The target is 7,8-dihydroneopterin aldolase from Gammaproteobacteria.

Target sequence: MDKLQIAGLRVSAVIGVHAWERQLRQPLLIDLSLEMDATAAAASDQIDDALDYGAVARRVTELIETSSFQLIETLAESIASTVLDEFAPASITVKIDKPGAVPRAQGVSIEIKRS

Starting minibinder sequence: GITVYQLAEIYVEYYHYDDEFLERVFRLIDERGGDLSPEEFARLLYDNFEMASFEMLAFRLEHMAAYYDAQQ

Structure prediction before any mutation:
């Protein structure tokens, strides 16, 4: 099974449990890895035979920008469900990094895989 | 608005730092004249307390300060 990866997608979201976080947009870094079969696209060289990674990125961006979850776990689950439902890859791995969530760390992240 | 001392208290409580940390922060604020913007406070913390990113620290402190200013 081949992998299509979207790495370092930068999106601002309302995310966090704390009162000061509920009305501000914080930067998140998103990595997506989709298992799929790239053979048909490679053989035809036709965009219609490929998984549309631009559309995936736009849809995931829209979802994150309109969300207001408290937990990065919940946001990751929502992204995974949406991508599976709308793009039907064999599987998706979602990683969300919340930079600066712990002052001495570069960020806190969650990584999930769903199929 | 809230003072930098009040912001420091909120920050220390939020991240569960101890009283020794807060006392050291207060001393550093005093050394700088006692009237720091959130960005200047972020610089103070970054320069003196092994913080990972000035940019993210400043971002979060600016928004934290703005939130608590609005609550007054």
């Amino acid at each position: 099974m081949d992998k299509l990866q979207i790495a370092g997608l930068r999106v601002s979201a309302v995310i966090g449990v704390h009162a000061w976080e509920r009305q501000l947009r914080q930067p998140l870094l998103i990595d997506l890895s989709l298992e799929m079969d790239a053979t048909a696209a490679a053989a035809s060289d036709q965009i219609d035979d490929a998984l549309d990674y631009g559309a995936v990125a736009r849809r995931v961006t829209e979802l994150i920008e309109t969300s207001s979850f408290q937990l990065i776990e919940t946001l990751a689950e929502s992204i995974a469900s949406t991508v599976l439902d709308e793009f039907a890859p064999a599987s998706i791995t979602v990683k969300i990094d919340k930079p600066g969530a712990v002052p001495r760390a570069q960020g806190v992240s969650i990584e999930i895989k769903r199929s | 608005g809230i003072t930098v001392y009040q912001l420091a208290e909120i920050y220390v409580e939020y991240y569960h730092y101890d009283d020794e940390f807060l006392e050291r922060v207060f001393r550093l604020i005093d050394e700088r004249g006692g009237d720091l913007s959130p960005e200047e406070f972020a610089r103070l913390l970054y320069d003196n307390f092994e913080m990972a990113s000035f940019e993210m620290l400043a971002f979060r402190l600016e928004h934290m300060a703005a939130y608590y200013d609005a609550q007054q």

Every structure and every effect on binding described here comes from computation rather than experiment.

## Variant 1: Q6E

Problem: Would Q6E, in the binder's first helix, change how strongly the starting design binds?

Solution: No, predicted binding is essentially the same. Neither glutamine nor glutamate keeps a steady hold on the target, so the new charge apparently has little to act on. The starting design remains the incumbent, the best design so far.

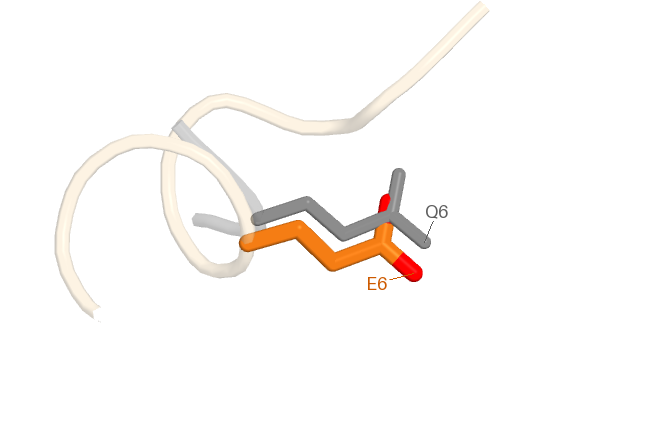
Q6E, with the old side chain in gray and the new in orange; target residues, blue in close-ups, are too distant to appear here. Here and below, any dashes link polar atoms that lie close in one sampled model; the text counts only contacts that most of the models share.

## Variant 2: H63Y and Y67I

Problem: What happens to binding when the binder carries H63Y and Y67I in helix 4?

Solution: Predicted binding deteriorates sharply. In the incumbent, H63 rests against target L24, and Y67 covers target A19 and W20. The variant cannot be placed reliably on the target, so its contacts are unknown, and neither mutation can be blamed alone.

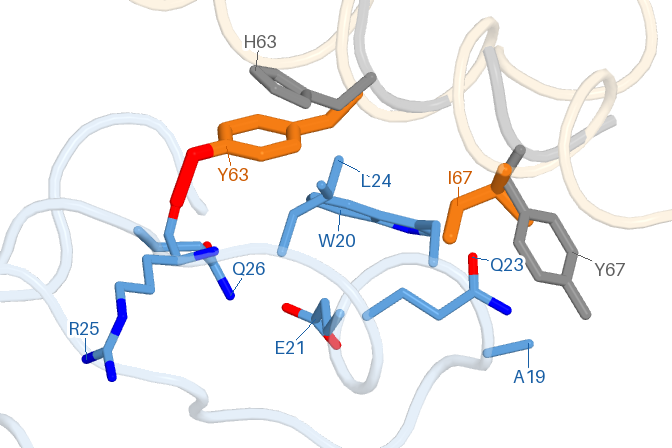
H63Y and Y67I, with target residues including A19, W20 and L24.

## Variant 3: R60T

Problem: Is it correct to say that R60T, in helix 4, outperforms the incumbent?

Solution: No, predicted performance is on par. Binder R60 touches target W20 and G100, forms a salt bridge with E21, and hydrogen-bonds to Q26 and the G100 backbone. Threonine keeps only the W20 contact. Arginine also sits near the target's positive K98, so relief from that repulsion may offset the lost bonds.

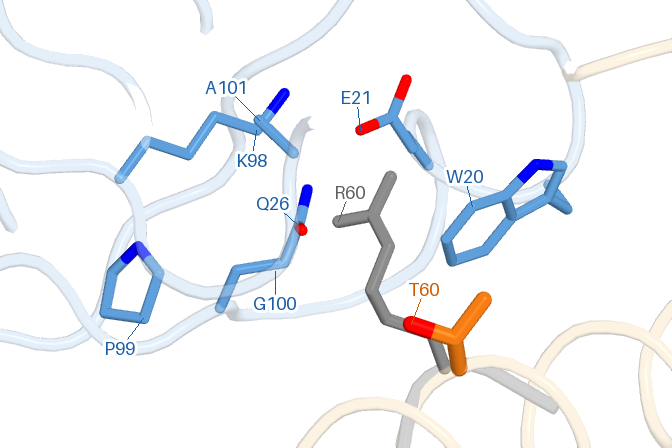
R60T, with target residues including W20, E21, Q26 and K98.

## Variant 4: Y17I

Problem: Does the loop variant Y17I bind better than the incumbent?

Solution: No, the two are predicted to perform alike. Binder Y17 only grazes target P103 and R104, and isoleucine makes no lasting contact. Elsewhere, binder Y11 picks up target P103 while binder A52 loses target R104. Position 17 seems peripheral.

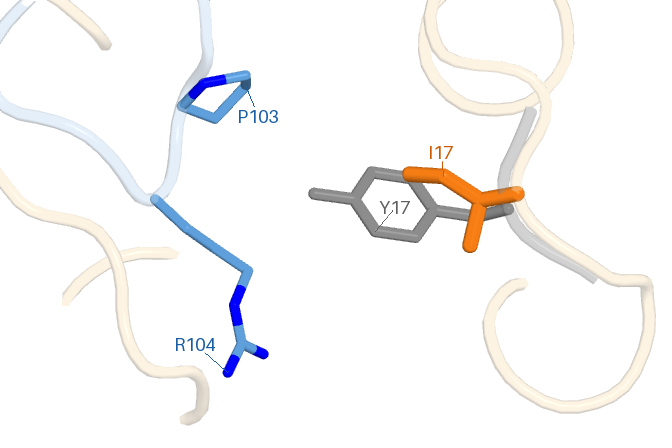
Y17I, with target P103 and R104.

## Variant 5: Y14F

Problem: Is Y14F, in helix 1, likely to harm binding?

Solution: No, it is predicted to be neutral. Phenylalanine lies against target H18 and W20 as tyrosine does, which suggests that the hydroxyl adds little. Binder Y67 also gains a contact with target Q23, without evident benefit.

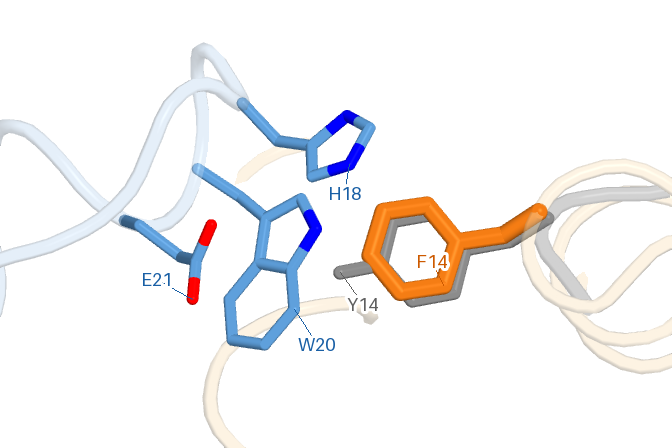
Y14F, with target H18, W20 and E21.

## Variant 6: R60Y

Problem: Would R60Y make the binder hold the target any differently from the incumbent?

Solution: No, computed binding is about the same. Tyrosine touches target W20, Q26 and G100 and hydrogen-bonds to Q26 and the P99 backbone. The attraction to target E21 and the repulsion from K98 both disappear, and the exchange appears to balance out.

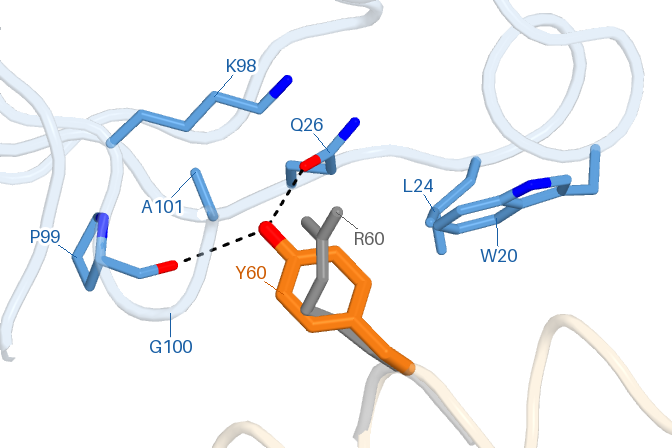
R60Y, with target residues including W20, Q26, P99 and G100.

## Variant 7: R60H

Problem: How does binding respond when the binder carries R60H?

Solution: Predicted binding improves, and this variant becomes the incumbent. Histidine keeps arginine's packing against target W20 and G100 and its hydrogen bond to Q26. It gives up the bonds to target E21 and the G100 backbone, along with the repulsion from K98.

Charge removal alone cannot explain the gain, since threonine and tyrosine remove it too. A compact ring that still reaches target Q26 may fit best, although the contacts do not settle why it beats tyrosine.

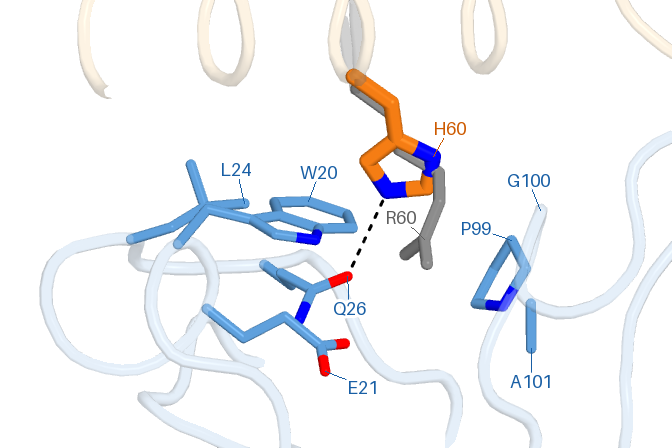
R60H, with target residues including W20, E21, Q26 and G100.

## Variant 8: Y14D

Problem: Is it fair to say that adding Y14D improves on the incumbent?

Solution: Yes, predicted binding improves by a wide margin. Binder Y14 simply lies against target H18 and W20, whereas aspartate keeps the H18 contact and hydrogen-bonds to W20. A carboxylate is a good acceptor for tryptophan's ring NH, which plausibly explains a gain that phenylalanine does not offer. The incumbent now carries Y14D and R60H.

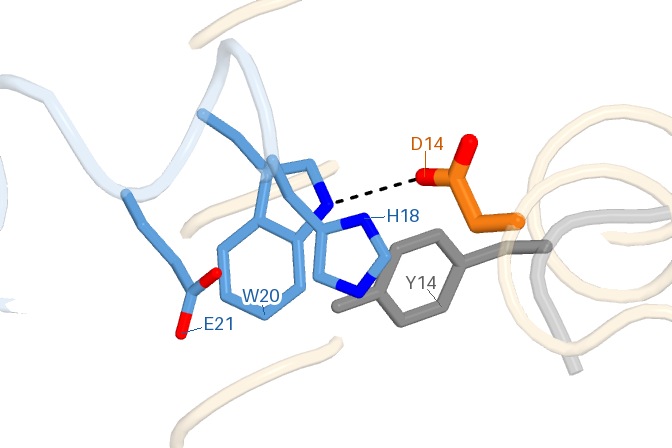
Y14D, with target H18, W20 and E21.

## Variant 9: E55D

Problem: Does E55D, in helix 4, outperform the incumbent at binding?

Solution: No, they are modelled as performing alike. The mutation shortens the side chain and keeps its negative charge, and neither version engages the target consistently. The incumbent stays.

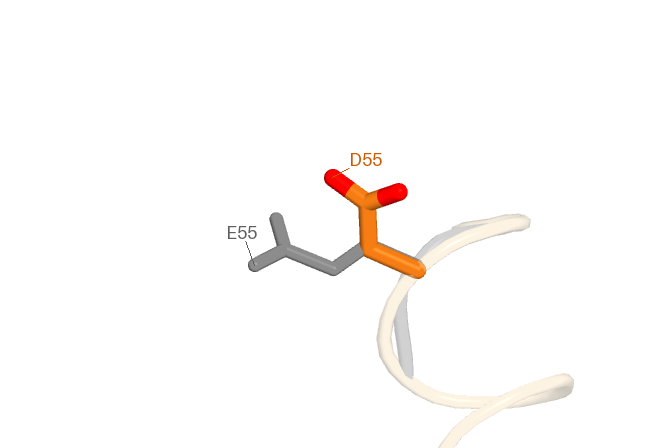
E55D, with no target residue near enough to draw.

## Variant 10: E50W and M64Y

Problem: Are E50W, in a loop, and M64Y, in helix 4, likely to be harmful together?

Solution: Yes, the predicted harm is large. In the incumbent, E50 only brushes target R104, while M64 sits against target W20. No dependable bound arrangement emerges for the variant. The two bulky rings may be hard to accommodate, but their effects cannot be separated.

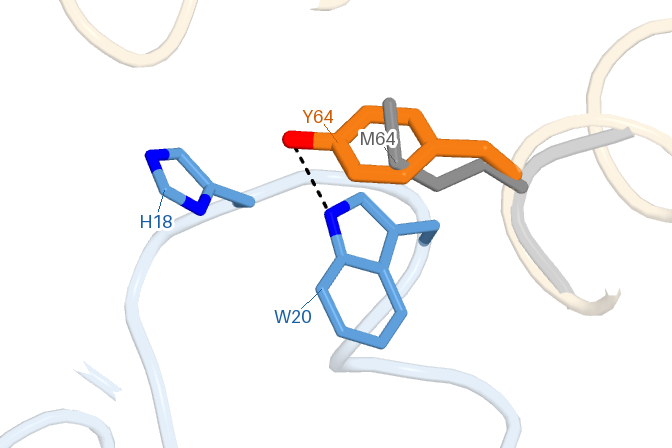
M64Y, with target H18 and W20.

## Variant 11: H63Q

Problem: Would H63Q leave binding any different from the incumbent's?

Solution: No, it is expected to stay level. In the current incumbent, H63 touches target W20 and L24 and hydrogen-bonds to the W20 backbone. Glutamine retains only the L24 contact. Binder F49 also loses a backbone hydrogen bond to target R104, and binder F59 loses target P27. These interactions seem dispensable here, but the mutation brings no gain and is not kept.

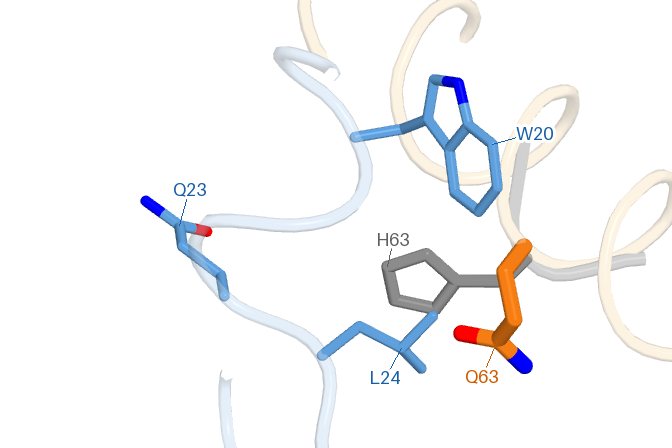
H63Q, with target W20, Q23 and L24.

## Variant 12: D14Y and M51W

Problem: What happens to binding with D14Y and the loop mutation M51W?

Solution: Predicted binding falls steeply. The restored tyrosine touches target H18 and W20 but lacks aspartate's hydrogen bond. Binder W51 keeps methionine's contact with target P103 and adds R104. Meanwhile, binder Y11 loses target P103, and binder F49 and A52 lose their interactions with target R104.

Undoing the favorable Y14D probably accounts for much of the drop, though M51W is not tested alone.

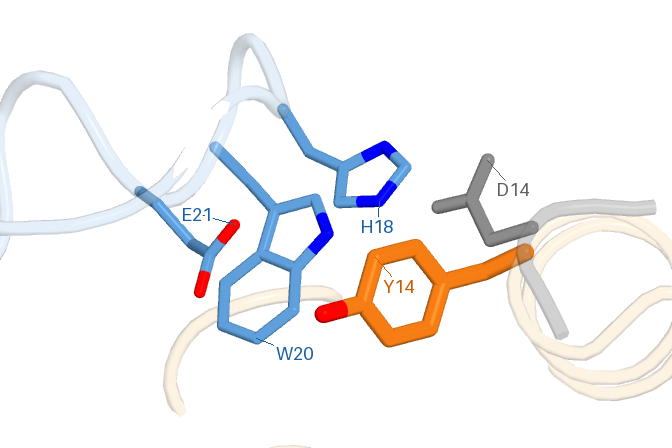
D14Y, with target H18, W20 and E21.

## Variant 13: H63K and M64F

Problem: Is it correct to say that H63K with M64F outperforms the incumbent?

Solution: No, the pair is predicted to underperform badly. Lysine keeps target L24 but loses histidine's packing and backbone hydrogen bond with target W20. Phenylalanine touches W20, as methionine does. Binder D14 also loses its hydrogen bond to target W20, and binder Y11 loses target P103. Together, the mutations seem to disturb the fit around the tryptophan.

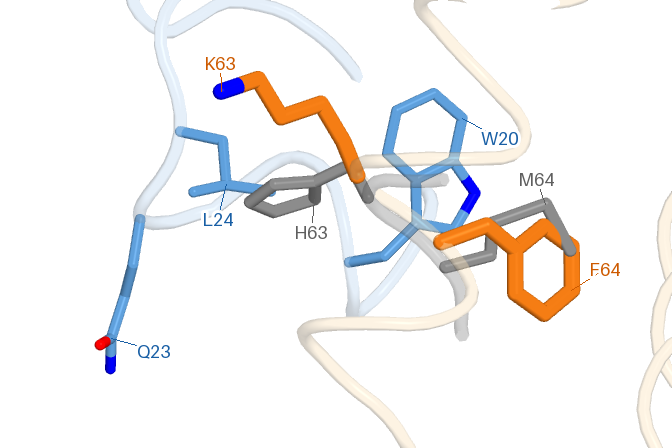
H63K and M64F, with target W20, Q23 and L24.

## Variant 14: A52L

Problem: Does the loop variant A52L bind better than the incumbent?

Solution: No, its predicted binding is weaker. Binder A52 makes a backbone-to-backbone hydrogen bond with target P103 and nestles against R104, A105 and Q106. Leucine preserves these contacts but loses a further backbone hydrogen bond to target Q106, and binder Y11 slips off target P103. A larger side chain may keep the loop from seating closely.

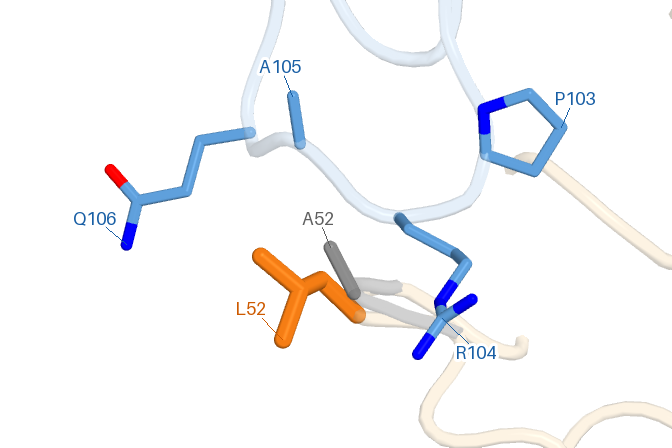
A52L, with target P103, R104, A105 and Q106.

## Variant 15: D14K

Problem: Is D14K likely to hurt binding?

Solution: Yes, it is predicted to be harmful. Lysine lies against target W20 but loses aspartate's hydrogen bond to it and the contact with H18. Binder Y11 again loses target P103. Lysine's charged amine cannot accept a hydrogen bond, which supports the idea that position 14 benefits from a well-placed acceptor.

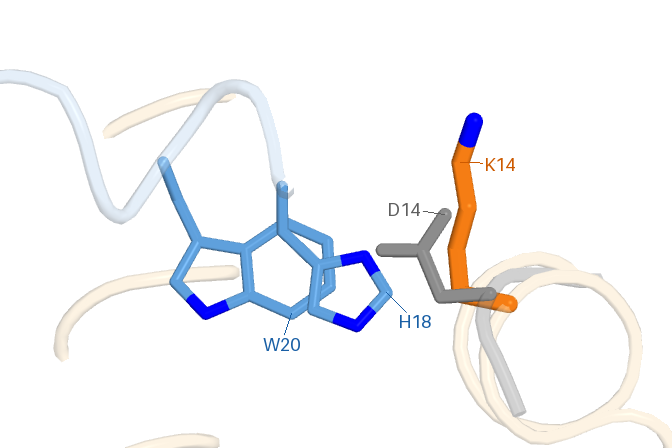
D14K, with target H18 and W20.

## Variant 16: M56L

Problem: Would M56L, in helix 4, alter binding relative to the incumbent?

Solution: Yes, the variant is modelled as binding more weakly. Binder M56 spans target P27, P99 and G100, while leucine reaches only the last two. Binder F59 also loses target Q26 and P27. Both side chains are hydrophobic, so methionine's reach and flexibility probably make the difference.

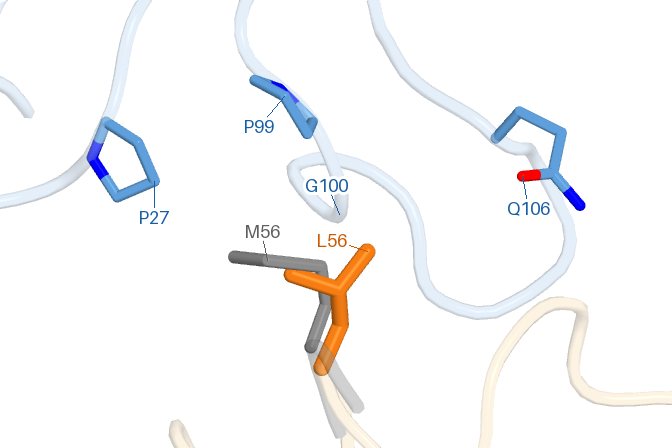
M56L, with target P27, P99, G100 and Q106.

## Variant 17: Y11F and D69S

Problem: What happens to binding with Y11F in helix 1 and D69S in helix 4?

Solution: Predicted binding improves, and both mutations join Y14D and R60H in the incumbent. Binder F11 touches target P103 as tyrosine does, and position 69 has no steady contact before or after. Binder F49 even loses its backbone hydrogen bond to target R104. The pair removes a hydroxyl and a negative charge, but the contacts do not explain the gain, and neither mutation can take sole credit.

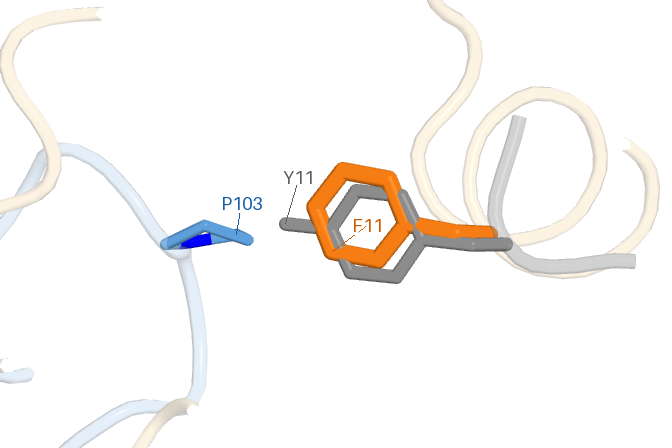
Y11F, with target P103.

## Variant 18: M56L and F59V

Problem: Is it fair to say that M56L with F59V, both in helix 4, beats the incumbent?

Solution: No, predicted binding is far weaker. Leucine again misses target P27. Binder F59 lies across target L24 and Q26, whereas the smaller valine makes no lasting contact, and binder H60 loses its hydrogen bond to target Q26. Since M56L alone costs less in the previous incumbent, removing the ring probably adds to the damage.

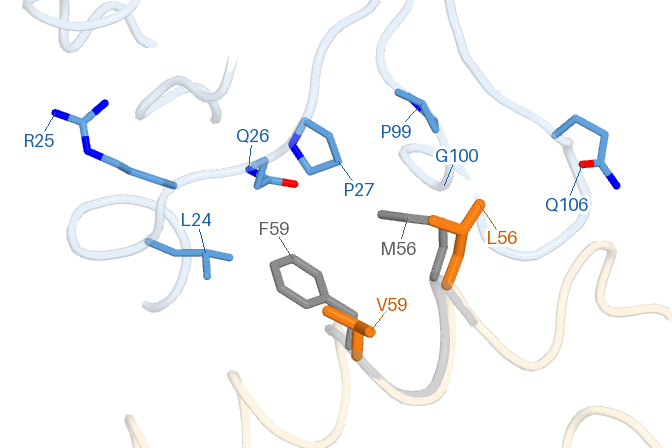
M56L and F59V, with target residues including L24, Q26, P27 and P99.

## Variant 19: F49W and A52H

Problem: Does a variant with the loop mutations F49W and A52H outperform the incumbent?

Solution: No, it is predicted to underperform. Binder F49 only skims target R104, and tryptophan makes no steady contact. Binder H52 keeps alanine's packing against target R104, A105 and Q106 and both backbone hydrogen bonds. The contacts therefore leave the loss largely unexplained. Crowding at position 52 would agree with A52L, but F49W may also contribute.

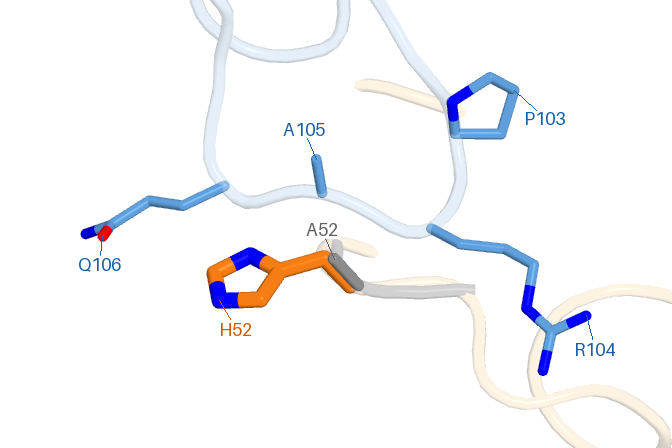
A52H, with target P103, R104, A105 and Q106.

## What this target wants

The best design carries Y11F, Y14D, R60H and D69S. It is predicted to bind far better than the starting design, with a confidently modelled interface.

Final sequence: GITVYQLAEIFVEDYHYDDEFLERVFRLIDERGGDLSPEEFARLLYDNFEMASFEMLAFHLEHMAAYYSAQQ

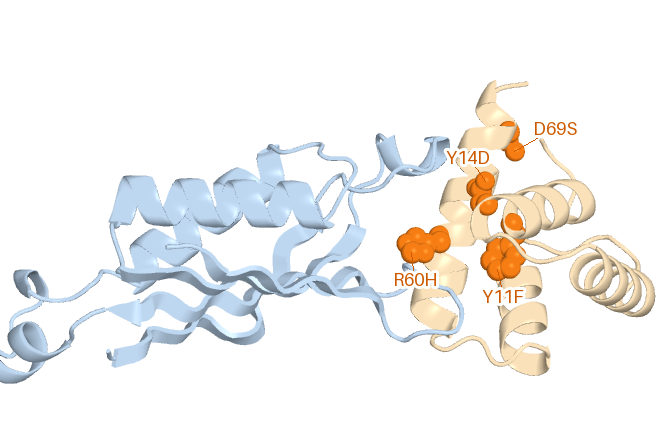
The final complex, with the target in pale blue, the binder in pale orange and the side chains that differ from the start as orange spheres.

The predictions favor surrounding target W20 with both packing and a polar partner. Binder H60, M64, Y67 and Y68 supply the packing, while D14 supplies a hydrogen bond and touches target H18. Aspartate is preferred there to an aromatic ring or lysine. At binder position 60, histidine bonded to target Q26 does better than arginine, threonine or tyrosine.

Along helix 4, the predictions favor a long, flexible methionine at position 56 against target P27, P99 and G100, and probably an aromatic ring at 59 against target L24 and Q26. Binder position 63, also on target L24, accepts histidine or glutamine.

At the target loop from P103 to Q106, they favor a small residue at binder position 52 with its backbone hydrogen bonds intact. Binder F11, Y15 and M51 offer nonpolar surfaces to target P103, and binder E50 forms a salt bridge with target R104. Y11F and D69S are supported only as a pair, and the mutations tried at binder positions 6, 17 and 55 make little difference.

The predictions argue against adding bulk at binder position 52, shortening the hydrophobic side chains at 56 and 59, or giving up D14. They also advise caution at binder positions 63, 64 and 67, around target W20, where every double mutation involving one of them fares much worse.